How can a small binder cover a patch of hydrophobic strands while also satisfying the charged side chains and exposed backbone around it? That is the problem posed by this site on a DUF4440 domain-containing protein from Burkholderiales. Every structure and effect described here is predicted, and none is measured.

Target sequence: MRKIYLVAAALAGALMCVGATQGAETDVAPVNLSSAHPLPDGSLEDVKNRFRQLTSAANRHDATAIAQMFWDSPSALLVAKSVDPAEGSWAGFWGSESVAHKLQDIYAAGTLTLFPDWVKLKAVGISSTVAQTYAPMKIAVNYGGQDPSPRPFIMIIQWLNLDGQWKIASEIILPVPSP

Starting binder, a 74-residue helical miniprotein: NDEVEDLLFPAFFMADFSDPELREKMQEAVDKLREAKRLAAEHGEDDPETQEAYAEARDAFREVIALARRKKEQ

Predicted structure:
């Protein structure tokens, strides 16, 4: 009865490892993506198209168009982290109104240009109405008459389907440190 | 200089540009970065004057970030 002995060994291991690492084992186990809720047909392509629309609006410097892509809710989130390790080297804006104000503020002062790595763009379903995009990219900031080179980031977006339209619930911008 | 250029985005994202003090500090940091890049193009990245200019730009961007954080906490 090999299964019975394995169960007994697992229980003994669990009792000895309350802090189961094995969280390390279970945490390092591949995520079973087949357990995600299926999206309606074509929905992942629709999410990718919304991401392309976001990129286009950003590269037209259209702060209003970007803000309109956000979920109209106090729970919407825009956040970016600095490569600087100092505590508090990040900025977050909770709520669609705060996000819209920030986008108007930054595009009145300068611009952001997005250069997505389209080959590496990934979109996955989390539930029937929630999707995620993962987009490695470079971002160039234009402010004060300087012309810096684009710098590497990863943009992660949680999308909500609201009345048949994919809206940004949260946008997270993570820096990729220089080697 | 990648280290210094990597500070531009967070400074730009964190600053409240309706605040004239933050606008002034941000413009100062950008001006220092532009000067450092001019020196790098003229004398090379490893030139001591170029390196000092990049250090000044780095410090200026960190001041923007720190000031923006303090004002957010007020």
């Amino acid at each position: 009865m090999r299964k019975i002995y394995l169960v007994a060994a697992a229980l003994a291991g669990a009792l000895m490892c309350v802090g189961a690492t094995q969280g390390a084992e279970t945490d390092v186990a591949p995520v079973n993506l087949s357990s995600a809720h299926p999206l309606p047909d074509g929905s992942l392509e629709d999410v990718k198209n919304r991401f392309r629309q976001l990129t286009s609006a950003a590269n037209r410097h259209d702060a209003t168009a970007i803000a309109q892509m956000f979920w109209d809710s106090p729970s919407a989130l825009l956040v970016a982290k600095s490569v600087d390790p100092a505590e508090g080297s990040w900025a977050g804006f909770w709520g669609s109104e705060s996000v819209a104000h920030k986008l108007q503020d930054i595009y009145a002062a300068g611009t952001l240009t997005l250069f997505p790595d389209w080959v590496k763009l990934k979109a996955v379903g989390i539930s029937s109405t929630v999707a995620q995009t993962y987009a490695p990219m470079k971002i160039a900031v234009n402010y004060g008459g300087q012309d810096p080179s684009p710098r590497p980031f990863i943009m992660i977006i949680q999308w909500l389907n609201l009345d048949g339209q994919w809206k940004i619930a949260s946008e997270i911008i993570l820096p990729v440190p220089s080697p | 200089n990648d280290e210094v250029e990597d500070l531009l985005f967070p400074a730009f994202f964190m600053a409240d540009f309706s605040d004239p003090e933050l606008r002034e500090k941000m413009q100062e940091a950008v001006d220092k970065l532009r000067e450092a890049k001019r020196l790098a193009a003229e004398h090379g990245e490893d030139d001591p004057e170029t390196q000092e200019a990049y250090a000044e730009a780095r410090d200026a961007f960190r001041e923007v970030i720190a000031l923006a954080r303090r004002k957010k906490e007020q």

What does E24→R do, at a position on the binder's second helix that makes no lasting contact with the target? The substitution is predicted to improve binding, and this variant becomes the current lead. R24 makes no lasting contact either, so the interface does not explain the gain.

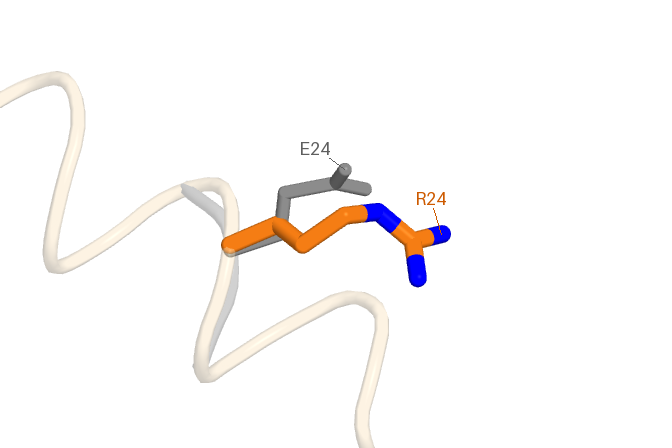
E24→R, with the old side chain gray and the new one orange; target residues, blue in other close-ups, are too distant to appear. The close-ups each come from a single predicted structure, whose polar contacts are dashed; the description keeps to bonds found in a majority of the models.

On the first helix, D6 touches the target's V83 and forms a salt bridge with its R151, while P10 rests against its S82. How does D6→Y/P10→F fare? It is predicted to stabilize the complex, and both substitutions are kept. Y6 lies against the target's V83, R151 to F153 and P175 to P177, hydrogen-bonding to the backbone of P152 and V176. F10 covers target residues A80 to S82, W90 and A91. The added burial probably outweighs the lost salt bridge, though neither ring can be credited alone.

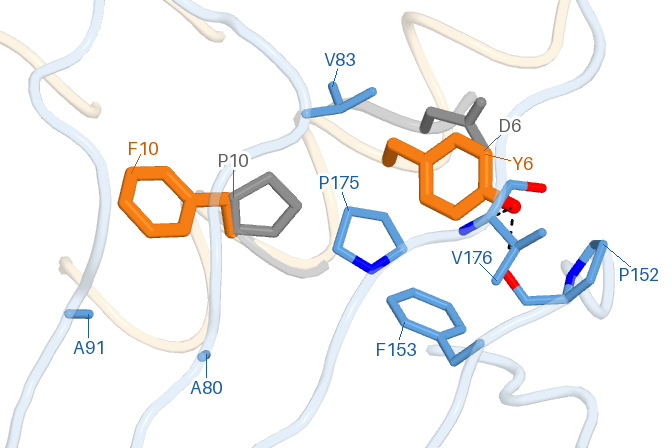
D6→Y/P10→F among target residues A80, V83, A91, P152, F153, P175 and V176.

What follows from S18→Y/R69→S, where S18 grazes the target's D105 and R69 pairs with its E87? Binding is predicted to be severely impaired, and the variant is dropped. Neither new residue holds a contact, and the first helix loses some of its own. The missing salt bridge may contribute, but its effect is not isolated.

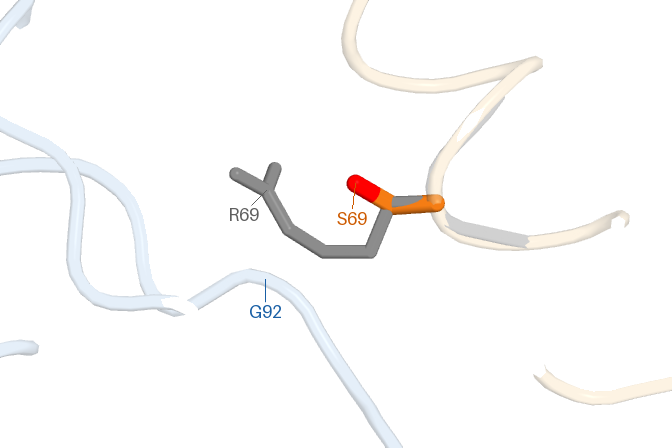
R69→S near target residue G92, with the earlier binder overlaid on the new pose.

The binder's loop residue D16 sits near the target's D105, another negative charge. Does lengthening it with D16→E matter? This substitution alone is predicted to destabilize the complex greatly, so D16 stays. The variant cannot be reliably placed on the target. Perhaps the shorter aspartate supports the shape of the loop, although the contacts offer no explanation.

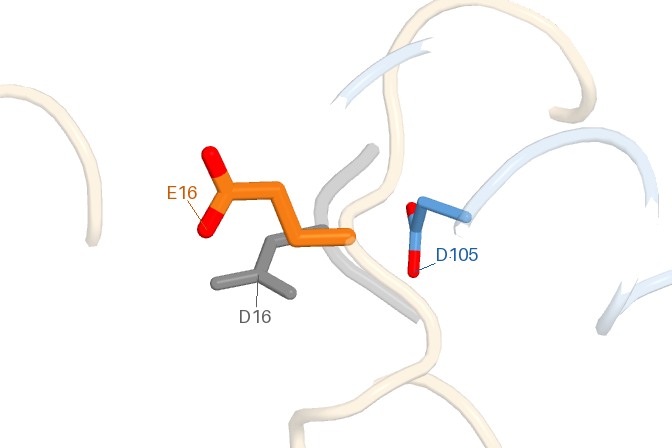
D16→E beside target residue D105.

E5 touches the target's S149 and R151, F12 meets its I106, G110, L112, V141 and Y143, and the backbones of F12 and A15 hydrogen-bond to its K102. What comes of E5→D/F12→I/A15→I? Together they are predicted to improve binding, and all three enter the current lead. D5 forms a salt bridge with R151, I12 gives up G110 and L112, and both bonds to K102 persist. The binder's D2 trades its own bridge to R151 for a hydrogen bond to the target's S178 backbone. Better charge pairing is a plausible cause, but the substitutions cannot be separated.

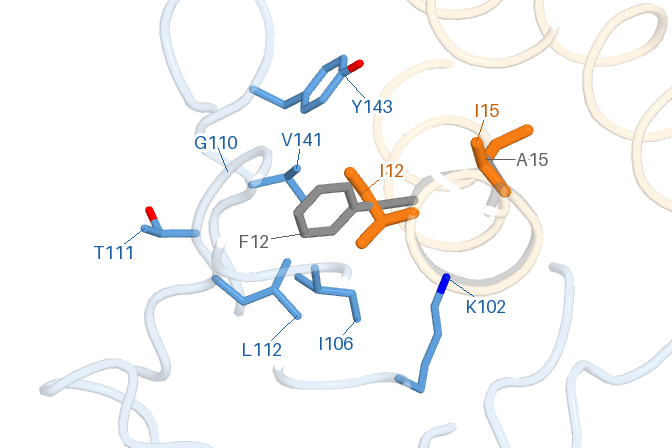
F12→I/A15→I with target residues K102, I106, L112, V141 and Y143.

How does the complex respond to L7→W/I12→V/D16→K? L7 touches the target's V83, I12 its I106, V141 and Y143, and D16 remains near its D105. Strong destabilization is predicted, leaving the current lead in place. No dependable binding mode emerges. Lysine might seem a natural partner for D105, but losing aspartate may be costly in itself, as D16→E suggests.

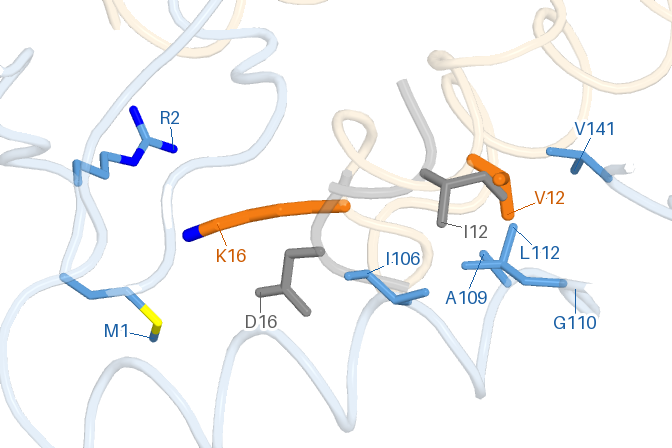
I12→V/D16→K with target residues including I106, A109, L112 and V141.

F9 nestles among the target's A80, L112, I139, V141, F153 and I173, while F17 lies against its D105, A109 and Y143. What is the effect of F9→G/F17→Y? The pair is predicted to impair binding sharply and is discarded. The binder's position becomes uncertain. Glycine is the likelier culprit, since it removes a large hydrophobic side chain and tends to loosen helices, but it is not tested alone.

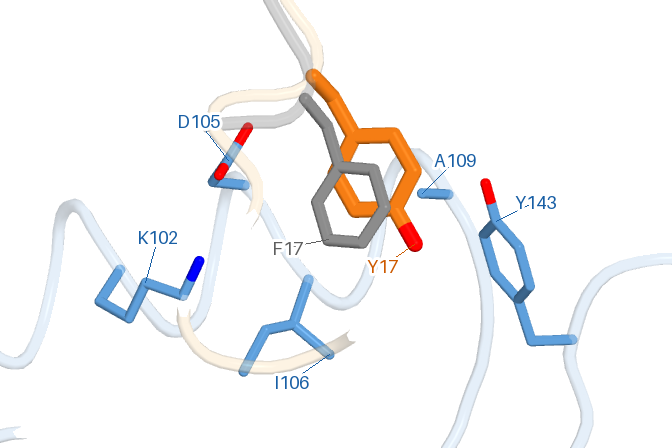
F17→Y, overlaid on the earlier pose, near target residues D105, I106, A109 and Y143.

What about L8→K/F13→V/R69→K? L8 contacts the target's V141 and Q146, F13 its A80, F93, I106 and L112, and R69 now only brushes its E87. This variant is predicted to destabilize the complex severely and is set aside. With no trustworthy pose, the cause is conjecture: lysine brings charge to a partly nonpolar contact, and valine may be too short to replace the ring.

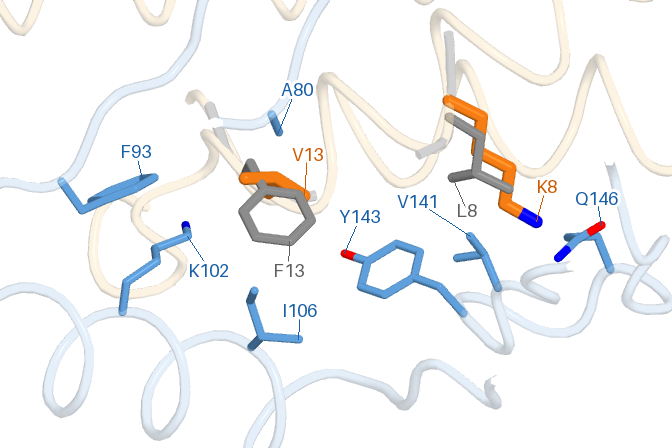
L8→K/F13→V, overlaid on the earlier pose, with target residues A80, F93, I106, V141 and Q146.

D2 touches the target's R151 and hydrogen-bonds to its S178, while K37 bonds to its Q146, S149 and D147 backbone. Where does D2→P/K37→N lead? Predicted binding is greatly impaired, and neither substitution is kept. The new contacts cannot be assigned with confidence. Proline lacks a hydrogen-bonding side chain and asparagine lacks lysine's reach, so either could undo these polar links.

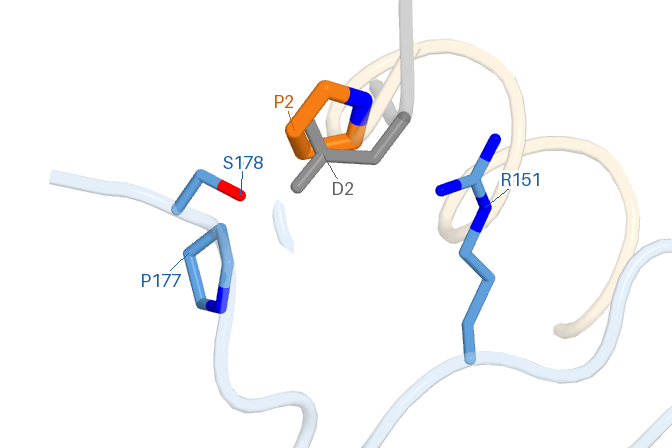
D2→P, overlaid on the earlier pose, beside target residues R151, P177 and S178.

What happens with Y6→V/F10→W/D16→P, given that Y6 bonds to the target's P152 and V176 backbone, F10 reaches its K81 and A91, and D16 neighbors its D105? The complex is predicted to be heavily destabilized, so the current lead stands. V6 loses those hydrogen bonds, W10 shifts from K81 and A91 toward the target's G88 and S89, and P16 only skims its K102 and D105. Any of these changes could be responsible.

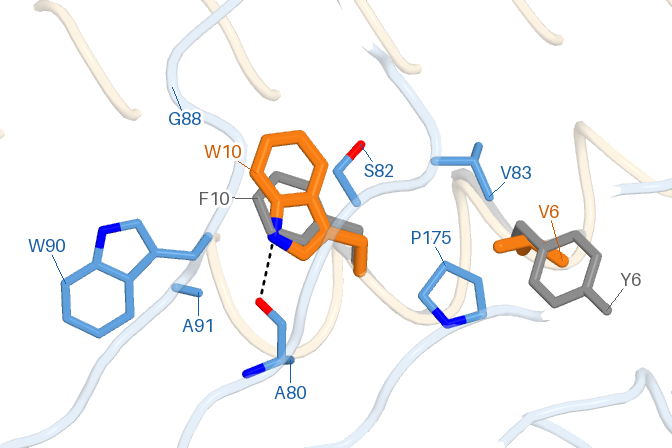
Y6→V/F10→W with target residues A80, S82, V83, G88, W90 and P175.

How does Y6→I/F10→Q/F17→Y compare, replacing the same two rings along with F17, whose backbone bonds to the target's D105? It is predicted to impair binding greatly and is not adopted. I6 retains only the target's V83, F153 and P175. Q10 hydrogen-bonds to the target's S82 but abandons the ring's other partners, and Y17 loses the bond to D105. Reduced burial at positions 6 and 10 is a likely contributor.

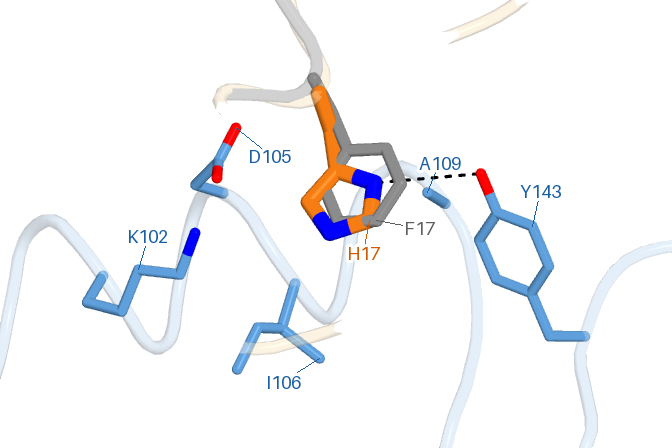
Y6→I/F10→Q with target residues K81, S82, V83, S89 and P175.

F17 sits against the target's D105, A109 and Y143, R34 hydrogen-bonds to its G145 backbone, and R69 grazes its E87. What does F17→H/R34→K/R69→Q bring? Predicted binding is essentially unchanged, and the current lead is retained. H17 adds contact with the target's I106 and a hydrogen bond to Y143. K34 stays against the target's G145 and Q146 without the backbone bond, and Q69 has no steady partner. The changes may cancel, or each may be minor.

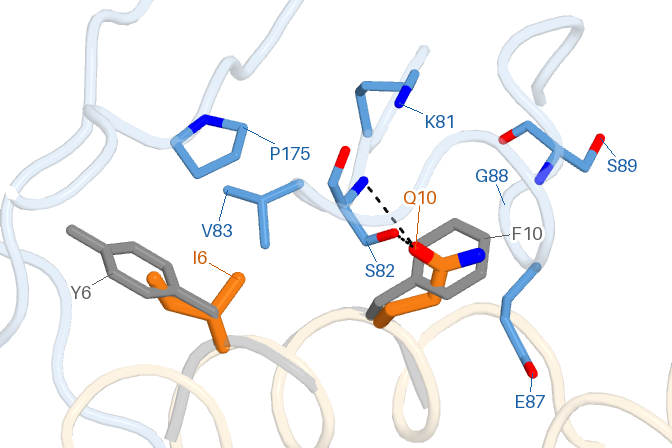
F17→H with target residues K102, D105, I106, A109 and Y143.

Does D16→S/I65→V make a difference, removing the charge near the target's D105 and trimming a residue that lightly meets its E87? A large destabilization is predicted, and the variant is rejected. It finds no reliable placement. Every replacement of D16 accompanies a large predicted loss, which suggests a structural role, although only D16→E isolates that position.

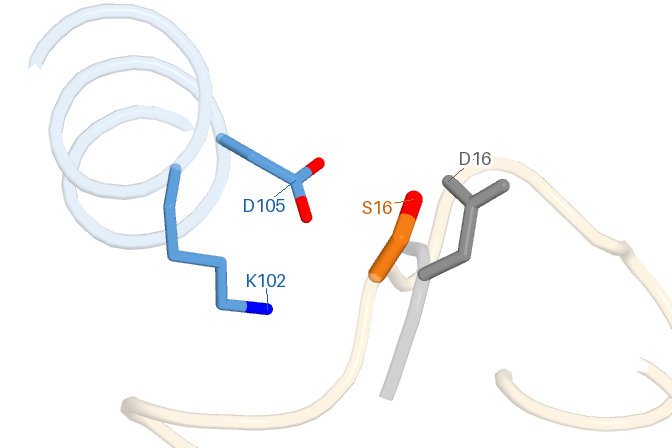
D16→S, overlaid on the earlier pose, near target residues K102 and D105.

What does F17→H do alone, where phenylalanine meets the target's D105, A109 and Y143? The predicted stability of the complex stays about level, so F17 remains. Histidine again keeps those contacts, reaches the target's I106 and hydrogen-bonds to Y143. The extra bond may simply repay the cost of partly burying a more polar ring.

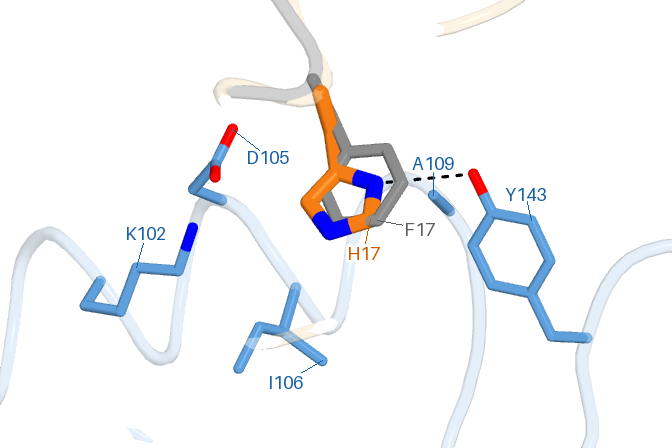
F17→H beside target residues D105, I106, A109 and Y143.

And F13→M/F17→H, which also replaces the ring lying against the target's A80, F93, I106 and L112? Binding is predicted to be much the same, and neither substitution is carried forward. H17 behaves as before. M13 keeps A80 and F93, gains the target's L78 and loses I106 and L112. A long, flexible nonpolar chain can apparently stand in for the ring.

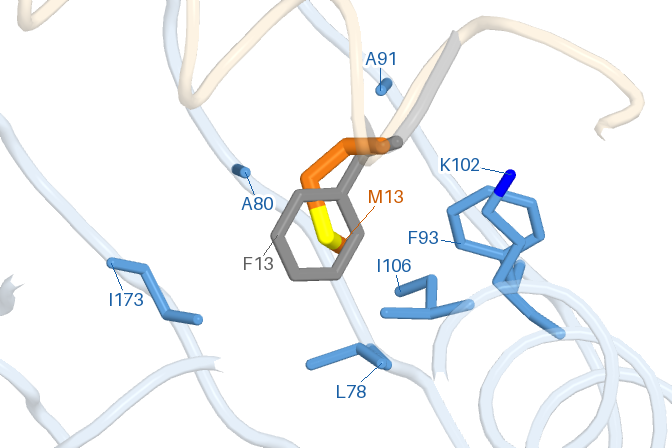
F13→M among target residues L78, A80, A91, F93 and I106.

The best design overall carries E5→D/D6→Y/P10→F/F12→I/A15→I/E24→R. It is predicted to improve binding greatly over the start, and its interface is modelled with confidence.

Final sequence: NDEVDYLLFFAIFMIDFSDPELRRKMQEAVDKLREAKRLAAEHGEDDPETQEAYAEARDAFREVIALARRKKEQ

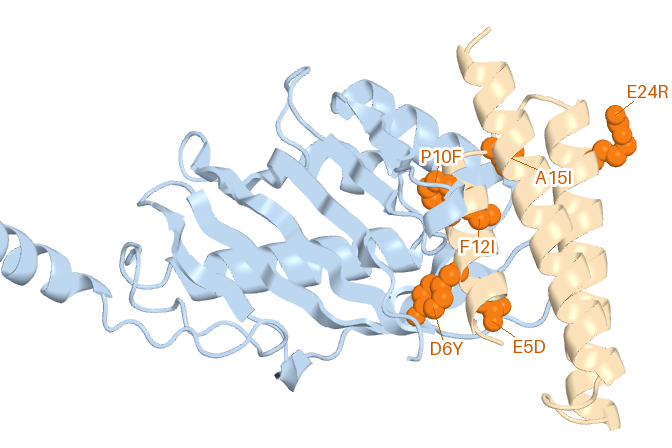
The final complex, with the target pale blue, the binder pale orange and the side chains that differ from the start as orange spheres.

The predictions favor a binder whose first helix carries the interface. They favor tyrosine at position 6, combining burial with hydrogen bonds to the target's backbone, and phenylalanine at 9 and 10 over the hydrophobic strands. Isoleucine is accommodated at 12, position 13 takes a large nonpolar residue such as phenylalanine or methionine, and 17 accepts phenylalanine or histidine. Around this core, the binder's D2 and D5 meet the target's S178 and R151, and its K37 reaches the target loop around Q146.

The predictions argue most directly against replacing the binder's D16, despite the like charge nearby. On the weaker evidence of combined substitutions, they also disfavor small side chains at 6, 9 or 13, tryptophan or glutamine at 10, a charge at 8, and removal of the polar links at 2 and 37.